Student: The target is an SMI1/KNR4 family protein from Pasteurellaceae, with this sequence: MRNTFKIYPNDKLPKQFKFPDYYLKLSRNLDDINKIEYFPWWFEDAEDDIDSYIKILKRLTGVDYLISFARNGDWAACFKITDFSGDPRVYVYDLGNKNNNYEYNDFNDWLQSEMKNIL

The starting design is a 91-residue minibinder: FNVSDDDILVTIEIYFKEEKDAEKAIEIVKKLQKEGKLKILSSNLVAEPTEKGTVYIESFYALVKPKKEDYFEIEKILKKEFGQVLFSVIQ

Modelled complex:
């Protein structure tokens, strides 16, 4: 089972954007997720062309500046890279029907909520 | 690969029984990218335990051209190399 995932490098992101600390920890060690049976979200490996994915997500969601960090089928959990709070909000979209969407205050809230849903 | 507003997002899931085959899956999909047939946006590897052993899934999120014959060719190439491939268009 793979225990890491690739994140976007800092030089591809606005200087003020910060990934959440726990997201960064998980990118280097997925043990906390891998021990959860049937956790439905897959953390995405970032590739080199962030701008193409932002463009596609804008087409599908109507929202600019989204990067997807995890997928569950057609659902994408996203950060907005213009969120300079130091702990960005999480935007969740059904990419097949953007009217199905919701938000979380931050990454830890999203993760805790998704962990509770599988129990 | 030149990105256009008409490009479509697809999920490519490649199933295999041995973790070492993930490198082959990545190599072949990156070759298709080098040939201009798709643009990889992200990927991840998952291991799913089953009664018959662990199944490994390499998932790619990629852009492809919208012309049906172009992405059918990609699917055929992958299915020739791997026994089980799911190719899905995101709607």
């Amino acid at each position: 089972m793979r225990n890491t995932f690739k994140i976007y490098p800092n030089d591809k992101l606005p200087k003020q954007f910060k990934f959440p600390d726990y997201y960064l920890k998980l990118s280097r060690n997925l043990d906390d997720i891998n021990k959860i049976e049937y956790f439905p979200w897959w953390f995405e490996d970032a590739e080199d062309d962030i701008d193409s994915y932002i463009k596609i997500l804008k087409r599908l969601t109507g929202v600019d500046y989204l990067i997807s960090f995890a997928r569950n089928g057609d659902w994408a959990a996203c950060f907005k890279i213009t969120d300079f709070s130091g702990d960005p909000r999480v935007y969740v979209y059904d990419l097949g029907n953007k009217n199905n969407n919701y938000e979380y205050n931050d990454f830890n809230d999203w993760l805790q909520s998704e962990m509770k849903n599988i129990l | 690969f030149n990105v256009s507003d008409d490009d479509i997002l697809v999920t490519i899931e490649i199933y295999f029984k041995e973790e070492k085959d993930a490198e082959k899956a990545i190599e072949i999909v990156k070759k298709l990218q080098k040939e201009g047939k798709l643009k990889i946006l992200s990927s991840n590897l998952v291991a799913e335990p089953t009664e018959k052993g662990t199944v490994y899934i390499e998932s790619f999120y990629a852009l492809v051209k919208p012309k049906k014959e172009d992405y059918f060719e990609i699917e055929k190439i992958l299915k020739k190399e791997f026994g089980q491939v799911l190719f899905s268009v995101i709607q």

What does the site look like?

Tutor: The target offers an acidic loop, with Glu44, Asp45, Glu47, Asp48 and Asp49, beside Trp42. A helix presents Ser52, Tyr53, Ile56, Arg59 and Leu60, and Met1, Arg2, Arg71 and Leu95 also contribute. The binder's second strand pairs backbone to backbone with the acidic loop. All structures and binding outcomes here are computational estimates, and none has been measured.

Student: What happens with proline in place of the binder's Asp6?

Tutor: Predicted binding is much weaker. Asp6 lies in a loop and only grazes the target's Arg59, yet the mutant has no reliable pose. Proline may distort the backbone on either side, which hydrogen-bonds to Arg59.

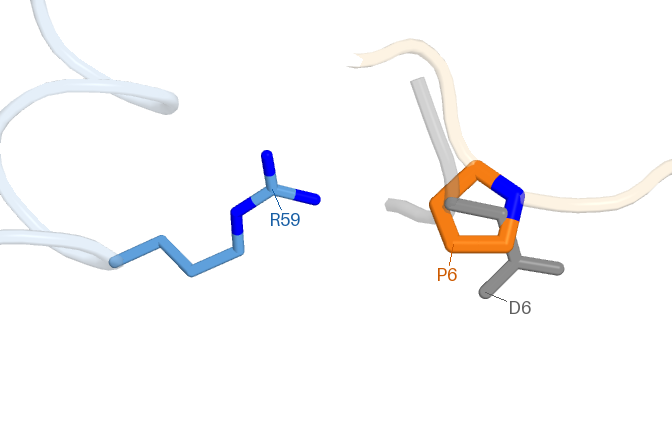
Proline in place of Asp6, overlaid on the earlier pose near target Arg59, with the old side chain gray, the new one orange and the target blue. These views use one predicted model apiece and draw its polar contacts as dashes; some don't hold up in repeat predictions, and the text doesn't count them.

Student: And methionine in place of Tyr61, on the binder's third strand?

Tutor: That is predicted to be beneficial, and it becomes the best design so far. Both side chains rest against the target's Arg71, where flexible methionine may fit more easily. Elsewhere, binder Glu19 and Asn44 gain hydrogen bonds to the backbone of target Met1 and Phe43, respectively, so the benefit could be indirect.

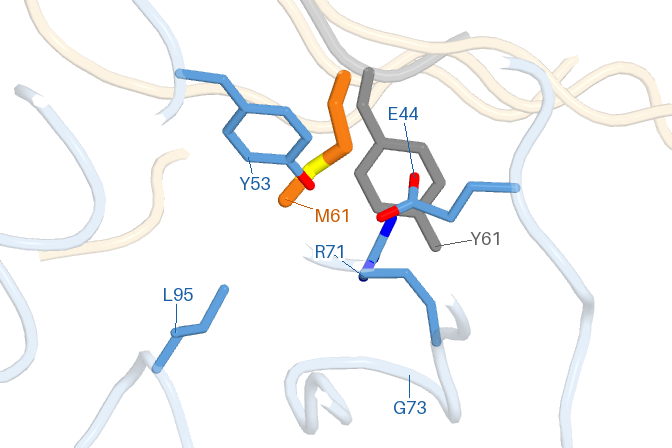
Methionine in place of Tyr61, with target Tyr53, Arg71 and Leu95.

Student: Building on that, what about tyrosine in place of Asp7?

Tutor: It is expected to hurt badly. This binder loop residue hydrogen-bonds to target Arg59 through its backbone, and the mutant cannot be placed with confidence. Tyrosine has the same backbone atoms, so perhaps aspartate matters for the loop's shape.

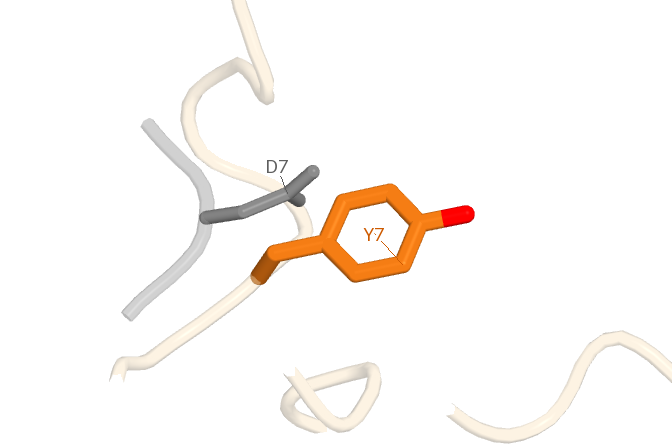
Tyrosine in place of Asp7, overlaid on the earlier pose, with no target residue close enough to draw.

Student: How does tyrosine in place of Ser42 fare, on the second strand?

Tutor: Predicted binding falls sharply. The serine sits against the target's Glu44 and hydrogen-bonds to it, whereas tyrosine leaves the pose uncertain. A large ring probably lacks room where the chains run so close.

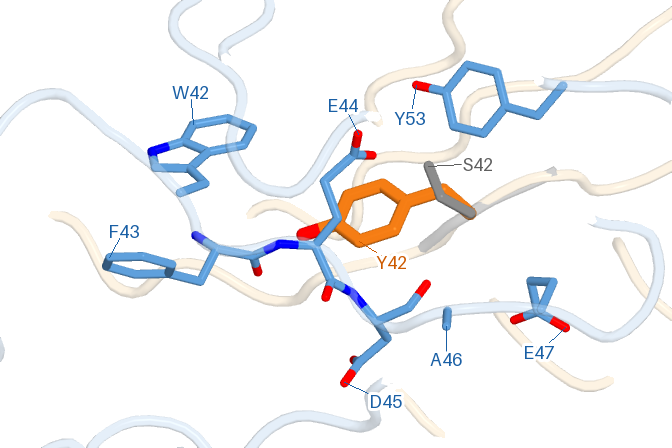
Tyrosine in place of Ser42, overlaid on the earlier pose among target Glu44, Asp45, Glu47 and Tyr53.

Student: What about glutamine in place of its neighbor, Leu41?

Tutor: That is predicted to be strongly deleterious. Leucine nestles against Ser52 and Tyr53 of the target helix, and no convincing complex emerges with glutamine. A polar amide is likely a poor replacement for that nonpolar packing.

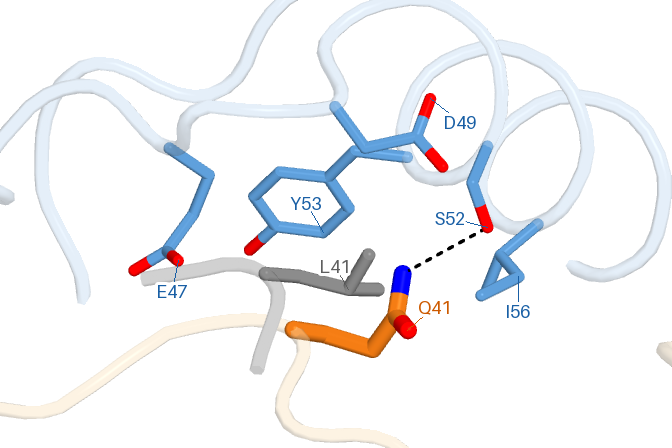
Glutamine in place of Leu41, with target Ser52, Tyr53 and Ile56.

Student: And arginine in place of Val3, in the binder's opening loop?

Tutor: Much weaker binding is predicted. Valine only brushes the target's Asp49 and Ser52, and the mutant has no dependable pose. Such light contacts do not explain so large a loss.

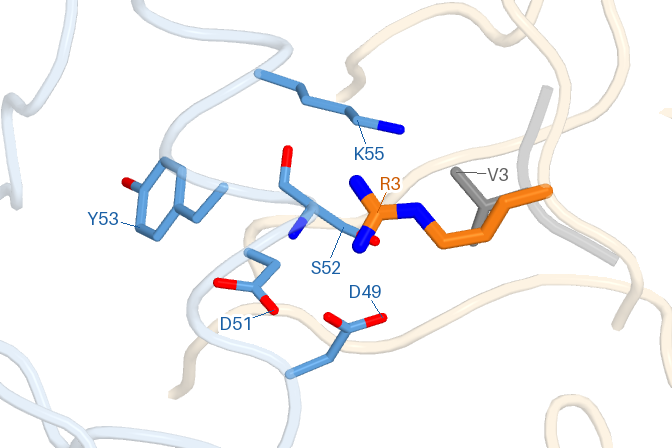
Arginine in place of Val3, overlaid on the earlier pose near target Asp49, Ser52 and Lys55.

Student: What does isoleucine in place of Glu19 do, in the binder's first helix?

Tutor: It is expected to hurt greatly, and the binder's placement becomes unclear. Glutamate hydrogen-bonds to the backbone of target Met1. Isoleucine's side chain cannot, which may release this edge of the interface.

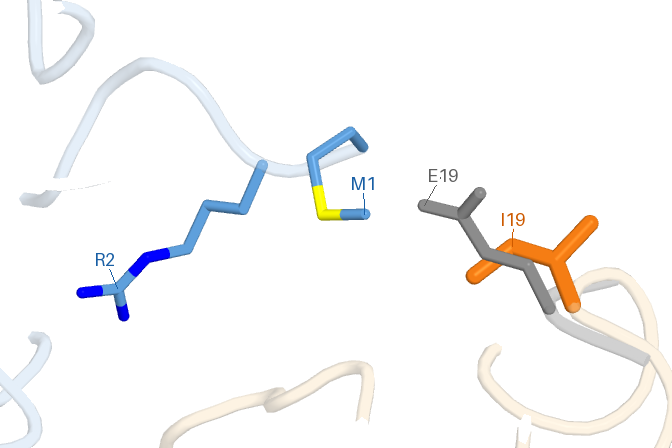
Isoleucine in place of Glu19, overlaid on the earlier pose beside target Met1 and Arg2.

Student: Suppose the binder has arginine in place of Ser42?

Tutor: Predicted binding is far weaker, with no trustworthy pose. Arginine could in principle pair with target Glu44, the serine's partner. Taken with tyrosine, the result suggests that small size matters more here than complementary charge.

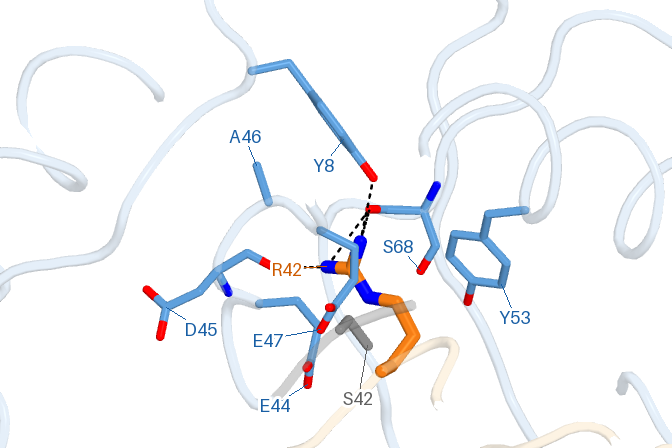
Arginine in place of Ser42, with target Tyr8, Glu44, Glu47 and Tyr53.

Student: How about isoleucine in place of Val46, farther along that strand?

Tutor: This substitution is expected to help, and it is carried forward. Both residues lie against the target's Trp42, and isoleucine may cover the ring a little better. Binder Glu19 also gains contacts with target Met1 and Arg2, and binder Leu45 meets Arg2, although Asn44 loses its hydrogen bond to the target backbone.

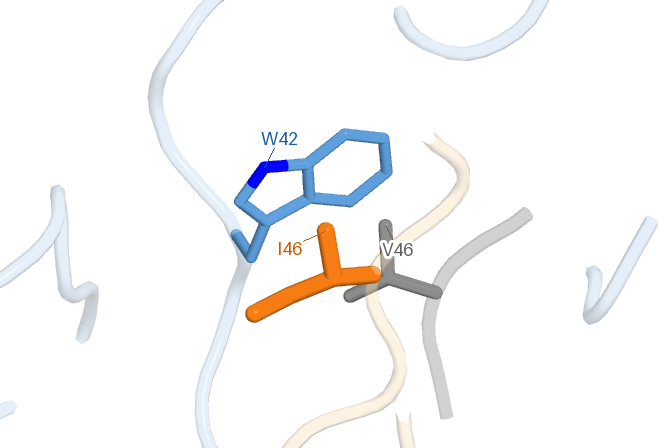
Isoleucine in place of Val46, beside target Trp42.

Student: And asparagine in place of Lys39, on the same strand?

Tutor: The prediction is strongly deleterious. Lysine lies along the target's Asp49 and forms a salt bridge with it. Short, uncharged asparagine cannot make that bridge, which may be why the mutant finds no clear pose.

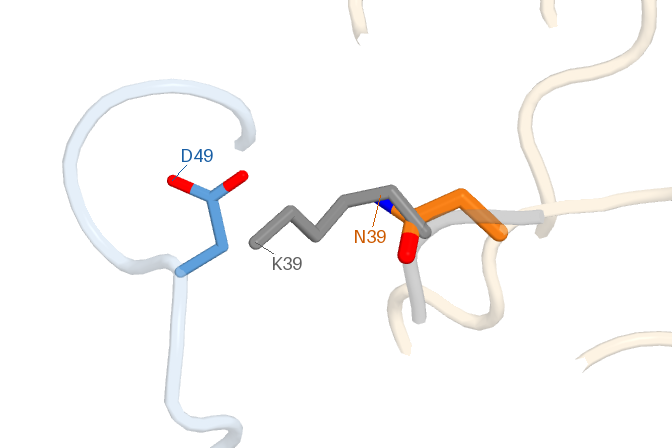
Asparagine in place of Lys39, beside target Asp49.

Student: What comes of alanine in place of the binder's Asn44?

Tutor: Predicted binding is stronger, making this the best design so far. This second-strand position touches target Trp42 before and after. A methyl group plausibly suits the ring better than an amide that no longer has its hydrogen bond to the target.

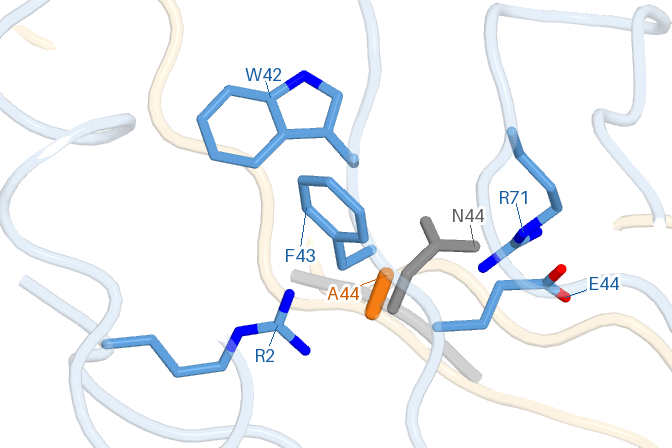
Alanine in place of Asn44, with target Trp42, Phe43 and Arg71.

Student: What about phenylalanine in place of the binder's Ile46?

Tutor: That is expected to hurt, so isoleucine stays. Phenylalanine still meets target Trp42, and binder Ile57 and Ser59 now touch it too. Added contact need not mean a better fit, and the rigid ring may be too bulky here.

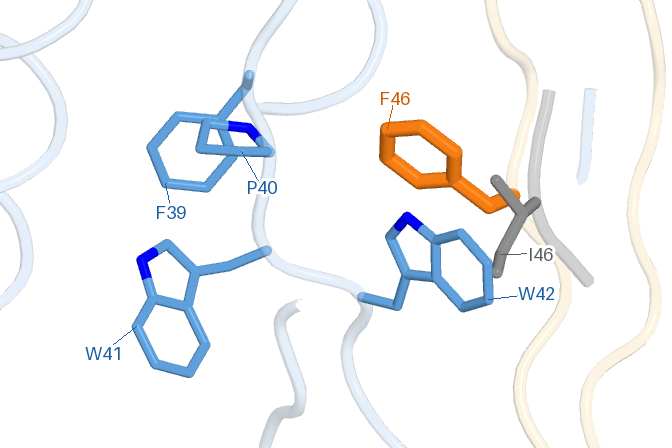
Phenylalanine in place of Ile46, with target Phe39, Pro40, Trp41 and Trp42.

Student: And lysine in place of Ser43, also on the second strand?

Tutor: It is predicted to be beneficial and is kept. The backbone hydrogen bond to target Asp45 remains, while lysine adds packing and a salt bridge to the same residue. That apparently outweighs sitting near the positive charge of target Arg2.

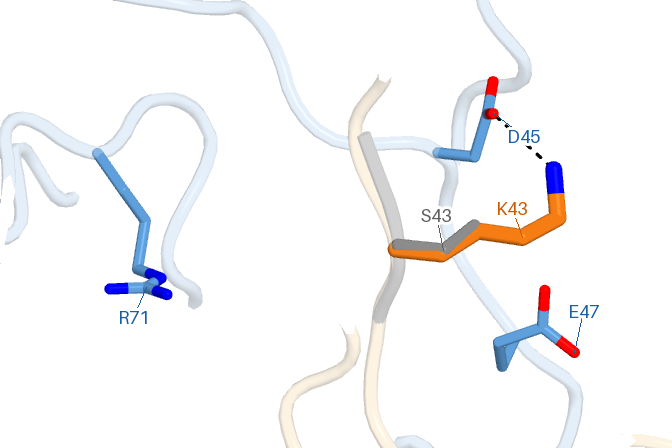
Lysine in place of Ser43, with target Asp45, Glu47 and Arg71.

Student: What if the binder now has its original tyrosine in place of Met61?

Tutor: The change is predicted to be neutral, so methionine stays. Tyrosine keeps the contact with target Arg71, reaches Tyr53 and Leu95, and hydrogen-bonds to the backbone of Gly73, all for no net gain. Methionine's earlier advantage seems to depend on the surrounding sequence.

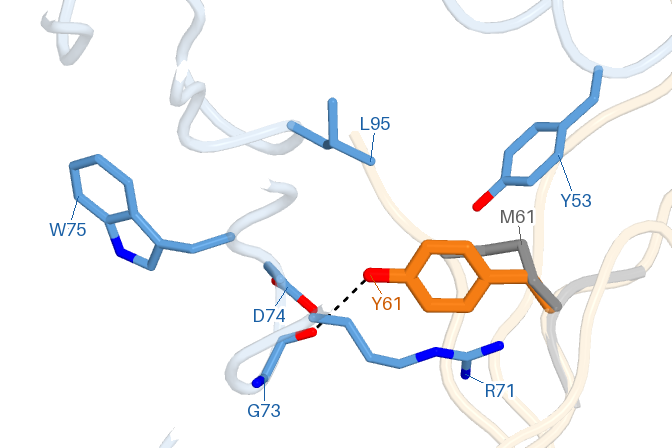
Tyrosine in place of Met61, with target Tyr53, Arg71, Gly73 and Leu95.

Student: How does arginine in place of Leu63 do, on the third strand?

Tutor: Predicted binding drops steeply. Leucine leans on the target's Ile56, whereas arginine hydrogen-bonds to the side chain and backbone of target Ser52. Those bonds, and a new one from binder Gln91 to target Arg59, seem unable to repay the lost hydrophobic contact.

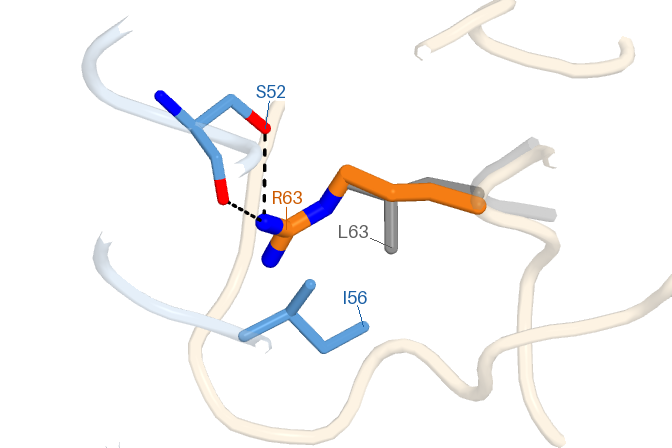
Arginine in place of Leu63, with target Ser52 and Ile56.

Student: And alanine in place of the binder's Met61?

Tutor: That is expected to help, and it becomes the best design so far. Methionine presses against target Arg71, while alanine scarcely reaches it or Tyr53. Binder Lys39 gains a salt bridge with target Asp48, though binder Ser42 loses contact with Tyr53 and Ser59 its hydrogen bond to Arg71. A smaller residue may let the binder settle differently, but the contacts give no clear explanation.

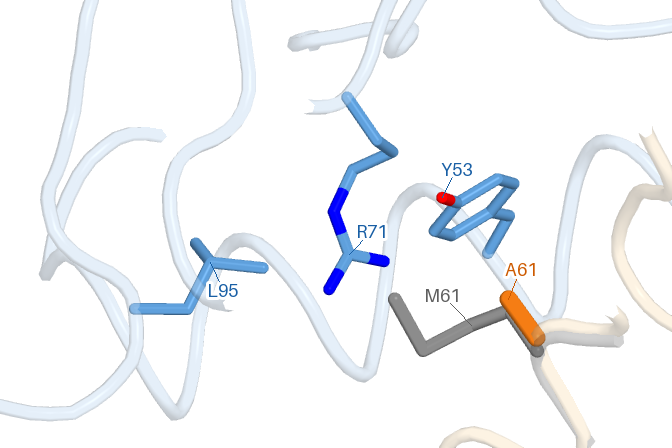
Alanine in place of Met61, with target Tyr53, Arg71 and Leu95.

Student: What about asparagine in place of Ile40, on the second strand?

Tutor: It is predicted to be highly deleterious. Isoleucine rests against target Glu47, and the mutant's pose is unresolved. Asparagine offers less nonpolar surface and favors strands less, and either could matter.

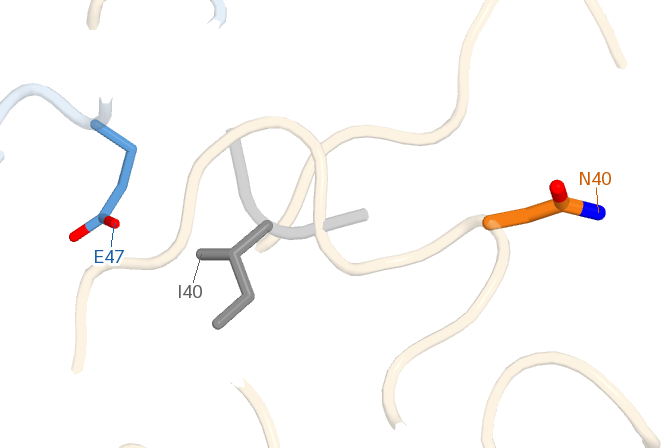
Asparagine in place of Ile40, overlaid on the earlier pose beside target Glu47.

Student: What happens now with the original valine in place of Ile46?

Tutor: Predicted binding is about the same, and isoleucine is retained. Valine still contacts target Trp42. Binder Thr11, Glu13 and Leu45 gain contacts with target Arg71, Trp42 and Arg2, respectively, while the bridge to Asp48 disappears. Isoleucine's extra carbon appears dispensable in this setting.

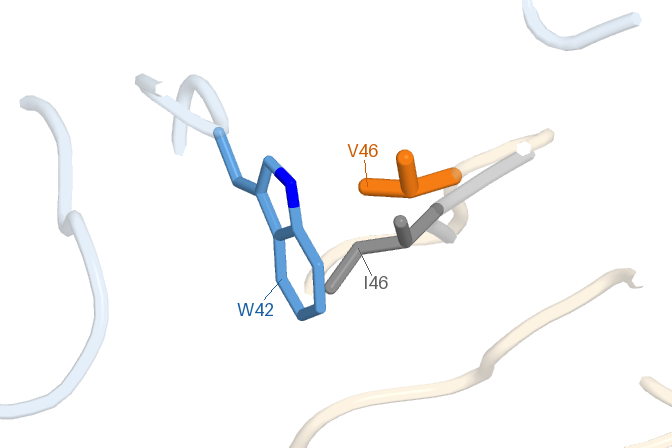
Valine in place of Ile46, beside target Trp42.

Student: And threonine in place of Ile90, in the binder's C-terminal loop?

Tutor: This is predicted to be neutral and is not adopted. Threonine preserves the contact with target Leu95 and adds a hydrogen bond to target Asp74. Binder Ala44 picks up contact with Trp42, but Lys39 loses its bridge to Asp48, so the changes may cancel.

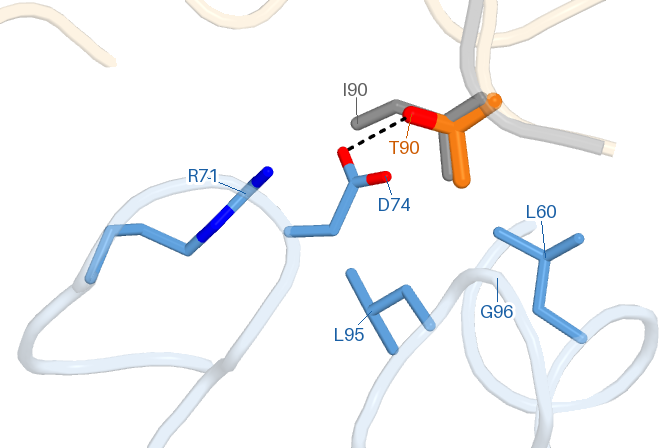
Threonine in place of Ile90, with target Arg71, Asp74 and Leu95.

Student: Which design comes out best overall?

Tutor: The one with lysine in place of Ser43, alanine in place of Asn44, isoleucine in place of Val46 and alanine in place of Tyr61. Its predicted binding is far stronger than the starting design's, and its interface is modelled with confidence. Its sequence is: FNVSDDDILVTIEIYFKEEKDAEKAIEIVKKLQKEGKLKILSKALIAEPTEKGTVYIESFAALVKPKKEDYFEIEKILKKEFGQVLFSVIQ

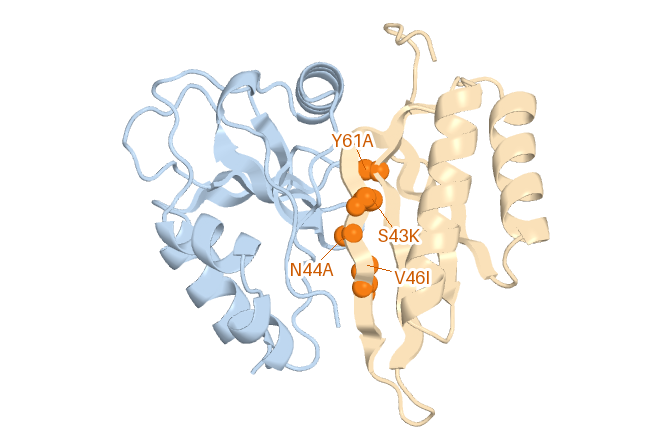
The final complex, with the target pale blue, the binder pale orange and side chains that differ from the start as orange spheres.

Student: So what does this target want from a binder?

Tutor: The predictions favor a strand paired with the target's acidic loop. On the binder, that means lysines at 39 and 43 to meet the aspartates, hydrophobic Ile40 and Leu41, and a small serine at 42 to hydrogen-bond with target Glu44. Near target Trp42, they favor alanine at 44 and isoleucine or valine at 46.

Around that strand, they favor binder Leu63 against target Ile56, Glu19 at the target's N-terminus, and an opening loop that keeps Val3, Asp6 and Asp7. Alanine does best at 61, and 90 accepts isoleucine or threonine. They argue against bulk at 42, phenylalanine at 46, losing the charge at 39, and polar replacements at 40, 41 or 63, even when new hydrogen bonds appear.